# Antibody Fv variants against the spinach chloroplast ATP synthase epsilon chain

The target is the chloroplastic ATP synthase epsilon chain of Spinacia oleracea.

Target sequence: MTLNLCVLTPNRSIWNSEVKEIILSTNSGQIGVLPNHAPTATAVDIGILRIRLNDQWLTLALMGGFARIGNNEITILVNDAERGSDIDPQEAQQTLEIAEANLRKAEGKRQKIEANLALRRARTRVEASNTISS

Starting Fv, numbered sequentially along each chain: VH: QVQLVQSGAEVKKPGSSVKVSCKASGGTYSDLDAHWVRQAPGQGLEYLGYILSFFNLINYNEKFKGRVTITADKSTSTAYMELSSLRSEDTAVYYCARGPNGGFRGAIQYWGQGTMVTVSS VL: DVVMTQSPLSLPVTLGQPASISCRSSQSLLLEVGPNPLYWFQQRPGQSPRRLIYKASNRDSGVPDRFSGSGSGTDFTLKISRVEAEDVGVYYCMQGLEVPLTFGQGTKLEIK

This is the structural model for those sequences.
């Protein structure tokens, strides 16, 4: 039994295939989706989407969005996404260090909010680039 | 299973607007998703844009930005495409279409019968 | 925009003979995992388009097995093993990778 996974931005399809399972980061925690999962609509947090094909796990770094799950179909509309294998680990680590420094320097509410979002994005990219999928 | 029925042919003057409807029926689908494609006489297919009503997402081919408006009415299961500032080169058959089982995941599969729009002085 | 280029644009064929239509994309349609989002449509005279092939090589329900699709990346082919009179029409490829969805120019298949 399989699921039909579609991950897209407004302009582009990122992933469109049958998969065995996903693990999705939501605003209330991670959920696992297997075939025959009950219908669900949920916000998708900045985090890792883990996708199981046969015996292999692959990852996408998702920059937030919304998911519709039902009838063994999963559609995820995201603001942005990157495949873990497309992320340069050194560049991702450098971006993380910059984001950490910017959070330490942030003054005032607006700068702190922006710095925290940038940090969450950078951490997610590092995690996705280091996931053992290859 | 899914049937797409479009509004009838229209004749319009240059500078006016046209609004084409596309009603979905049959099957078990409840969300309104539609692609809009046109075909000028003797010519190929040209994409206008889409709506995914579940996500409140509408996207247009940049070529038509500012002139095309795509909407949907869930209560009647009807999608609409409106093209403004009509020109003679907008004379075409306008199709609505949708992919399998809703969403944008598949490419276009089911087509309406087409609506001929003729723009003449 | 991804440009889709078909060849030939006009294809006269004798009944019972094979036909082959080429479609080339300006960008790779290859996904790391999953089938290429490349689709083939048939438009008979006076009718709406009908999908024949989805995801490069899969026939839609009710499409005769004389139709087959192949290819990957930038190069795709639609083949008809034995052309029948009902196959007259225009054939289009389409990419489903990114908006705007784009079609080839069309290949008009005619019986000699």
């Amino acid at each position: 039994m399989t699921l039909n996974l579609c991950v897209l931005t407004p302009n582009r399809s990122i992933w469109n295939s049958e998969v065995k399972e996903i693990i999705l980061s939501t605003n209330s925690g991670q959920i696992g989706v297997l075939p025959n999962h009950a219908p669900t609509a949920t916000a998708v947090d900045i985090g890792i989407l883990r996708i199981r094909l046969n015996d292999q796990w692959l990852t996408l770094a998702l920059m937030g969005g919304f998911a519709r799950i039902g009838n063994n179909e999963i559609t995820i509309l995201v603001n942005d996404a990157e495949r873990g294998s497309d992320i340069d680990p050194q560049e991702a680590q450098q971006t993380l260090e910059i984001a950490e420094a910017n959070l330490r320097k942030a003054e005032g509410k607006r700068q702190k909010i922006e710095a925290n979002l940038a940090l969450r994005r950078a951490r997610t990219r590092v995690e996705a680039s280091n996931t053992i999928s290859s | 299973q899914v049937q797409l029925v479009q509004s009838g042919a229209e004749v319009k003057k240059p500078g006016s607007s046209v609004k084409v409807s596309c009603k979905a029926s049959g099957g078990t689908y409840s969300d309104l998703d539609a692609h809009w494609v046109r075909q000028a006489p003797g010519q190929g297919l040209e994409y206008l844009g889409y709506i995914l009503s579940f996500f409140n997402l509408i996207n247009y081919n940049e070529k038509f930005k500012g002139r095309v408006t795509i909407t949907a009415d869930k209560s009647t299961s009807t999608a609409y495409m409106e093209l403004s500032s009509l020109r003679s080169e907008d004379t075409a058959v306008y199709y609505c279409a949708r992919g399998p089982n809703g969403g944008f995941r598949g490419a276009i599969q089911y087509w309406g019968q087409g609506t001929m729009v003729t723009v003449s002085s | 925009d991804v440009v889709m280029t078909q060849s030939p644009l006009s294809l006269p064929v004798t009944l019972g003979q094979p036909a082959s239509i080429s479609c080339r994309s300006s960008q790779s349609l290859l996904l790391e995992v999953g089938p290429n989002p490349l689709y083939w449509f048939q438009q008979r005279p006076g009718q709406s388009p009908r999908r024949l092939i989805y995801k490069a090589s899969n026939r839609d329900s009710g499409v005769p097995d004389r139709f087959s699709g192949s290819g990957s990346g930038t190069d795709f082919t639609l083949k008809i093993s034995r052309v029948e009179a009902e196959d007259v029409g225009v054939y289009y490829c389409m990419q489903g990778l990114e908006v705007p969805l784009t079609f080839g120019q069309g290949t008009k298949l005619e019986i000699k």

All structures and effects described here are computed, and none is measured by experiment.

## CDR-H1, CDR-H2 and the light-chain loops

Candidate 1 carries heavy-chain N59H + light-chain L31W, and its predicted affinity comes out behind that of the starting design, which serves as the reference until a candidate outranks it. Both swaps install larger, aromatic side chains, in CDR-H2 and CDR-L1 respectively. Neither design has a reliable placement on the target, so contacts cannot explain the decline.

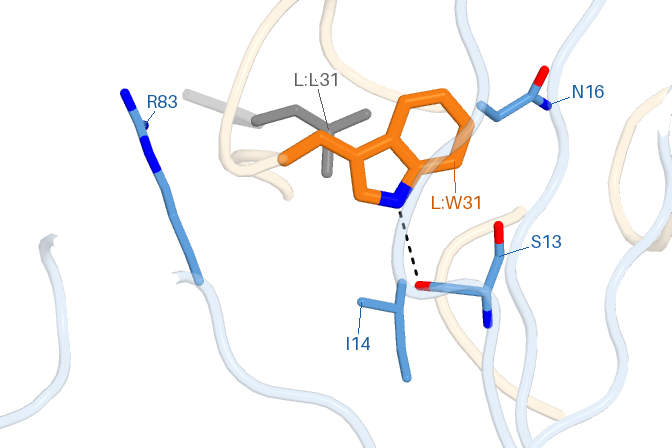
Light-chain L31W is shown with the old side chain in gray, the new one in orange, and target S13, I14, N16 and R83 in blue. Dashes in these pictures mark polar contacts in a single prediction; only those that persist from model to model count as bonds in the text.

After heavy-chain F54E, candidate 2, the computed affinity is lower than the reference's. The swap replaces a CDR-H2 aromatic ring with a carboxylate. The position may prefer a hydrophobic group, but the binding mode is too uncertain to confirm this.

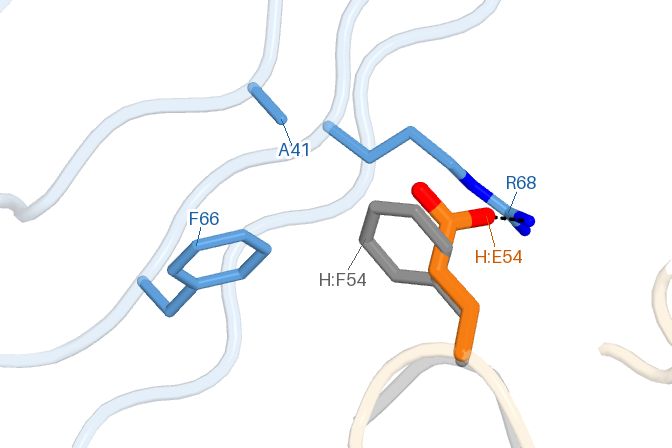
Heavy-chain F54E is shown with target A41, F66 and R68.

As long as heavy-chain L57I + N59Y and light-chain V99Y are included together, as in candidate 3, the Fv is expected to underperform the reference. The swaps reshape an aliphatic side chain in CDR-H2 and add tyrosines there and in CDR-L3. No dependable contacts are available, and no single swap can be blamed.

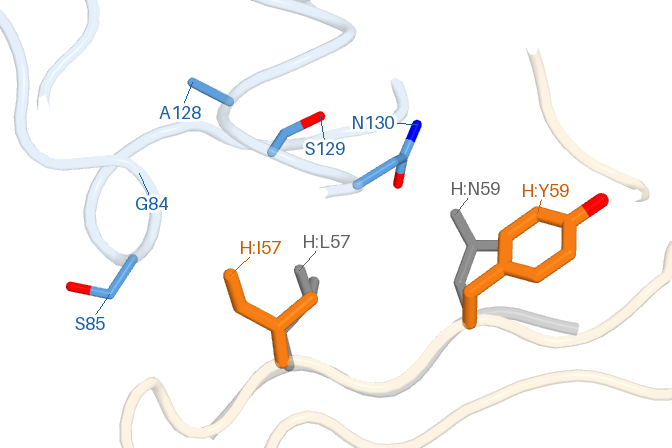
Heavy-chain L57I + N59Y is shown near target G84, S85, A128, S129 and N130, with the old binder superposed on the new pose.

With heavy-chain D31W + L57Y in place in candidate 4, predicted binding stays about level. Aromatic residues replace an acid in CDR-H1 and a leucine in CDR-H2, but the placement remains unresolved and reveals nothing about their partners. The starting design remains the reference.

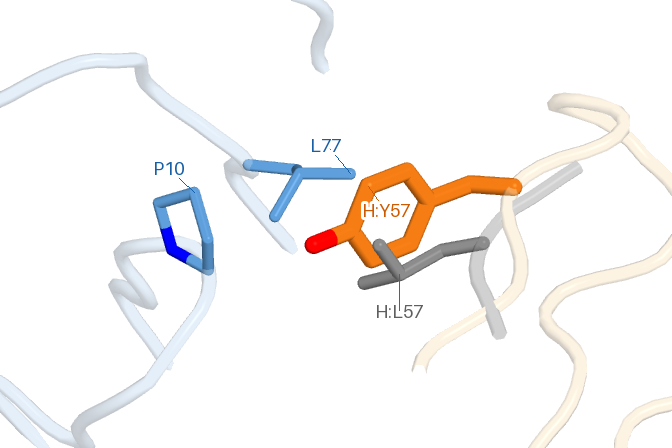
Heavy-chain L57Y is shown with target P10 and L77.

## CDR-H3, CDR-L1 and the surrounding loops

Candidate 5, heavy-chain N101R + light-chain P35T, is classified by prediction as strongly affinity-enhancing. The Fv now has a well-defined binding mode. Heavy-chain R101 in CDR-H3 lies against target E73 and forms a salt bridge with it, while light-chain T35 in CDR-L1 rests on target N16 and hydrogen-bonds to its backbone. Arginine supplies a complementary charge and threonine a donor that proline lacks, so either could contribute. Both are carried forward in the new reference.

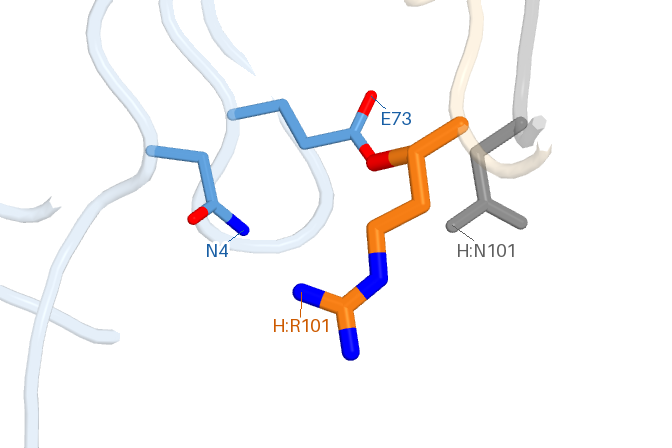
Heavy-chain N101R is shown with target N4 and E73.

Candidate 6, heavy-chain N59A with light-chain G96Y + V99Y, is expected to show far weaker binding than the reference. Before the swaps, heavy-chain N59 hydrogen-bonds to target N11 and the backbone of target P10. In CDR-L3, light-chain V99 sits against target N11 and pairs with it backbone to backbone, and light-chain G96 grazes target S13. Afterward, the Fv can no longer be placed reliably. Alanine cannot make the asparagine's side-chain bonds, and the tyrosines may crowd the target loop, but these possible causes are not separated.

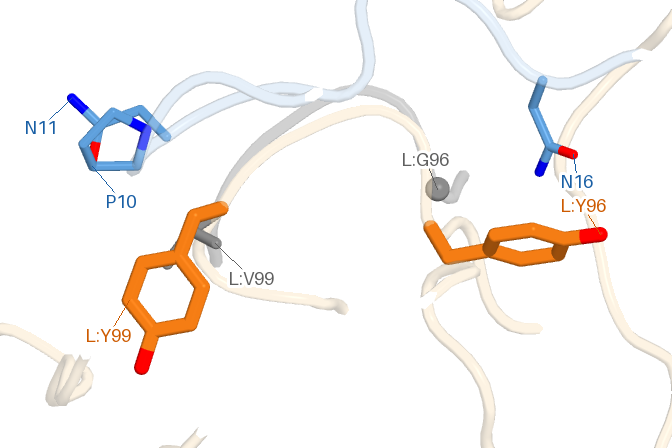
Light-chain G96Y + V99Y is shown with target P10, N11 and N16.

Candidate 7 combines heavy-chain F104N + A107D with light-chain V33P, and its modelled affinity, set against the reference, comes out ahead. Heavy-chain D107 hydrogen-bonds to target N16, where alanine has no lasting contact. Heavy-chain position 104 trades packing against target L8 for slight contact with target C6 and N16. Light-chain P33 covers target W15 and L53, as valine does.

Elsewhere, the heavy-chain G103 backbone gains a hydrogen bond to target T75, light-chain K55 replaces light-chain T35 in bonding to the target N16 backbone, and light-chain E98 stops packing against target R12. A better polar fit around target N16 is a plausible explanation. The candidate becomes the reference with all three swaps.

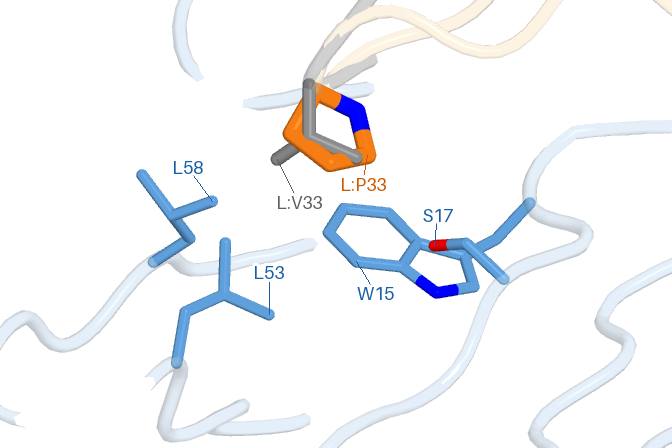
Light-chain V33P is shown with target W15, S17, L53 and L58.

After the reversion light-chain P33V, candidate 8, the predicted affinity is about the same. Either compact, nonpolar residue fits against target W15 and L53. The gain in candidate 7 therefore probably comes from one or both heavy-chain swaps. Among more distant shifts, heavy-chain R101 loses its salt bridge to target E73, while heavy-chain D33 gains one to target R68. The reference keeps its proline.

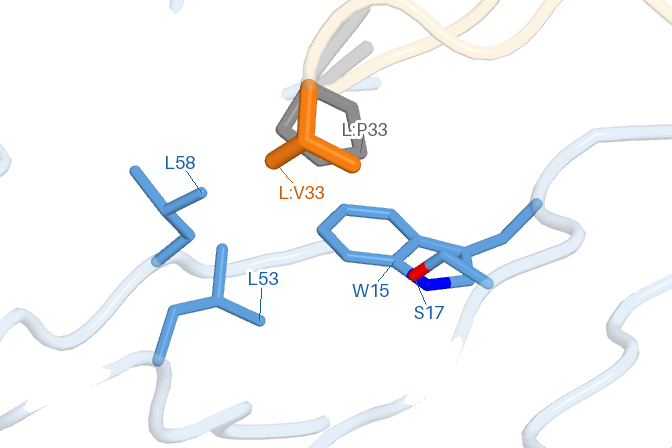
Light-chain P33V is shown with target W15, S17, L53 and L58.

When heavy-chain L57A + light-chain T35A is included, as in candidate 9, the Fv is predicted to underperform the reference by a wide margin. Heavy-chain L57 fits against target P10 and L77, whereas the alanine only brushes target Q111 in a different binding mode. Light-chain T35 has marginal contact with target N16 and S17, and its replacement has none that persists. Loss of the leucine's hydrophobic packing seems the likelier cause, although neither swap is tested alone.

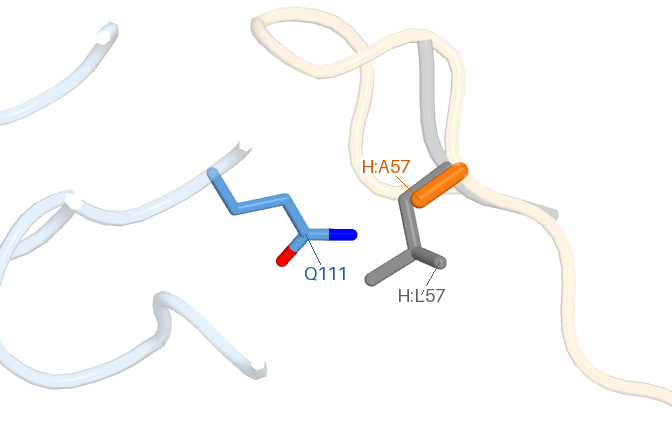
Heavy-chain L57A is shown with target Q111, with the old binder superposed on the new pose.

## Heavy-chain position 105 and the target's L8–S13 segment

With heavy-chain R105S + light-chain Q27F in place in candidate 10, computed binding stays roughly level. Heavy-chain R105 lies along target L8, N11 and R12 and hydrogen-bonds to the backbone of target T9, P10 and R12. Serine keeps only glancing contact with target C6, L8, S13 and N16. Light-chain Q27 just reaches target R12, and phenylalanine there finds no consistent partner. New contacts from heavy-chain T28 and Y29 to target R68, G70 and N71 may offset the losses. The reference is unchanged.

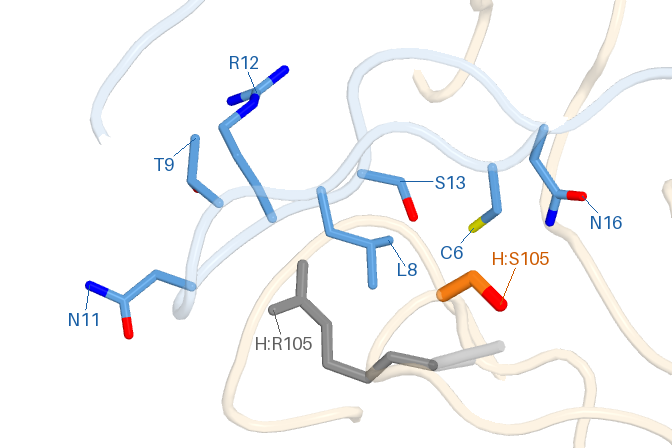
Heavy-chain R105S is shown with target C6, L8, T9, N11, R12, S13 and N16.

Candidate 11, heavy-chain R105T alone, is predicted to be essentially affinity-neutral and is not carried forward. Threonine gives up the arginine's hydrogen bonds and only skims target L8, and heavy-chain R101 leaves target E73. In exchange, heavy-chain Y29 bonds to target N71, the heavy-chain G102 backbone bonds to target T75, and heavy-chain N104 settles against target C6. Together with candidate 10, this suggests that even a well-connected residue can be dispensable, perhaps because the loops readjust.

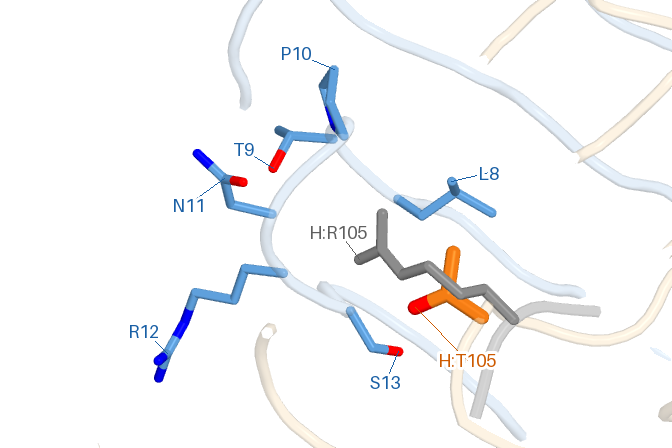
Heavy-chain R105T is shown with target residues L8 through S13.

Candidate 12, heavy-chain F55L + R105F with light-chain L31V, is expected to bind more weakly than the reference. Heavy-chain F55 sits against target F66, T75 and L77, which the smaller leucine hardly reaches. Heavy-chain F105 retains the arginine's packing partners without its hydrogen bonds. Light-chain V31 keeps the leucine's contacts with target S13 and I14 and adds target W15.

Nearby, heavy-chain F54 loses target F66, and heavy-chain D31 loses its salt bridge to target R68. Since serine and threonine at position 105 also forgo the hydrogen bonds without evident cost, looser packing around target F66 is a reasonable suspect, though the combination cannot establish this.

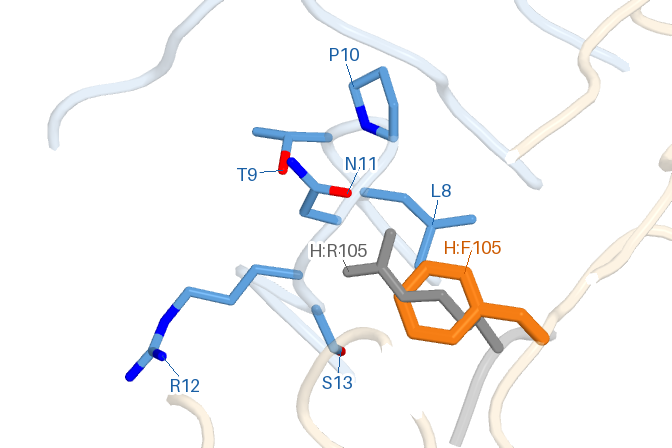
Heavy-chain R105F is shown with target residues L8 through S13.

## CDR-H3 against target N16, R68 and E73

Candidate 13 restores two starting residues through heavy-chain R101N + D107A, and its predicted affinity comes out behind the reference's. Heavy-chain N101 still touches target E73, with a neutral hydrogen bond in place of the salt bridge. Heavy-chain A107 loses the bond to target N16, although light-chain T35 regains its bond to that residue's backbone. The result supports keeping the charged pair without showing which member matters more.

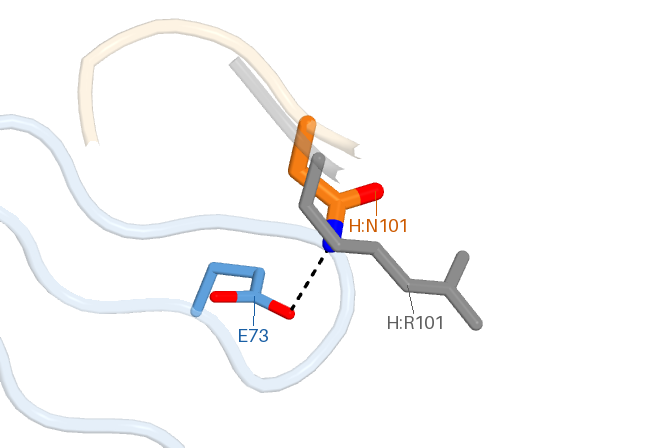
Heavy-chain R101N is shown with target E73.

After heavy-chain G102N, candidate 14, the modelled affinity is higher. Glycine makes only faint contact with target R68 and T75, whereas asparagine provides a side chain that rests against target R68. Heavy-chain S30 also gains a hydrogen bond to that arginine, heavy-chain R101 reaches target N4, and heavy-chain N104 meets target C6. Heavy-chain R101 loses its salt bridge to target E73, and heavy-chain R105 its packing with target N11. Fuller coverage of the target's strands appears to outweigh these losses, and the swap is kept.

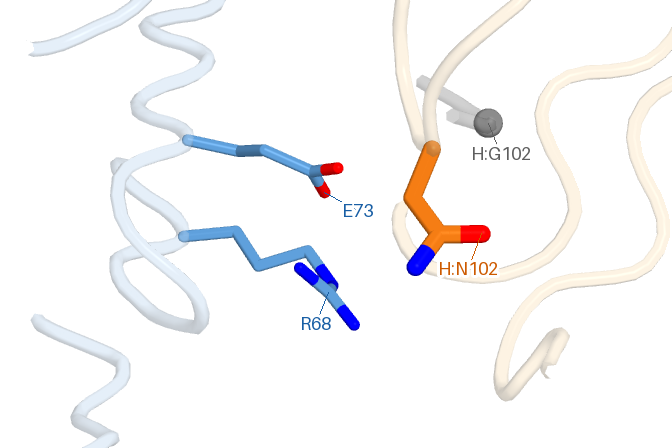
Heavy-chain G102N is shown with target R68 and E73.

## The whole interface

Candidate 14 is the best design overall, with a confidently modelled interface and far stronger predicted binding than the start. It carries heavy-chain N101R + G102N + F104N + A107D and light-chain V33P + P35T.

Final Fv: VH: QVQLVQSGAEVKKPGSSVKVSCKASGGTYSDLDAHWVRQAPGQGLEYLGYILSFFNLINYNEKFKGRVTITADKSTSTAYMELSSLRSEDTAVYYCARGPRNGNRGDIQYWGQGTMVTVSS VL: DVVMTQSPLSLPVTLGQPASISCRSSQSLLLEPGTNPLYWFQQRPGQSPRRLIYKASNRDSGVPDRFSGSGSGTDFTLKISRVEAEDVGVYYCMQGLEVPLTFGQGTKLEIK

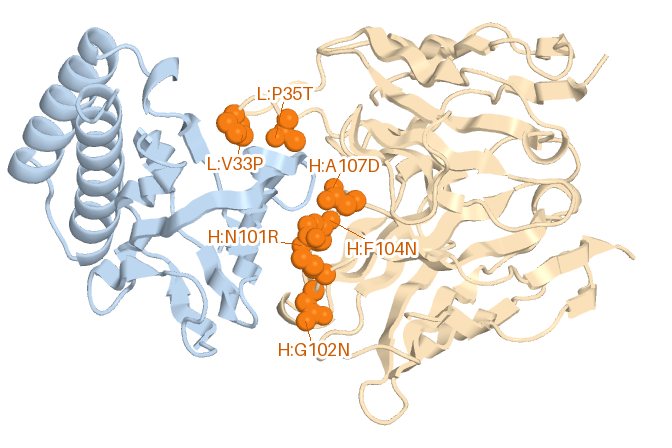
The final complex is shown with the target in pale blue, the Fv in pale orange, and side chains that differ from the start as orange spheres.

The predictions favor a hydrophobic CDR-H2, with aromatic heavy-chain F54 and F55 and aliphatic L57 covering target P10, A41, F66 and L77. In CDR-H3 they favor polar and charged residues: heavy-chain R101 by target N4 and E73, N102 by target R68, N104 by target C6, and D107 by target N16. Of these four, only N102 has its benefit isolated. Heavy-chain S30 and D31 offer target R68 a hydrogen bond and an opposite charge.

Along the target's P10–N16 segment, the favored design uses hydrogen bonds from heavy-chain Y50 and N59, light-chain K55, and the backbone of light-chain L97 and V99, with nonpolar cover from light-chain L31. Acidic light-chain E32 and E98 pair with target R83 and R12 respectively. Light-chain position 33 accepts proline or valine, and heavy-chain position 105 tolerates small polar residues.

The predictions argue against an acid at heavy-chain position 54. Less directly, since the evidence comes from combined swaps, they also discourage shrinking heavy-chain F55 or L57, replacing heavy-chain N59, and placing bulky aromatics at light-chain positions 31, 96 or 99.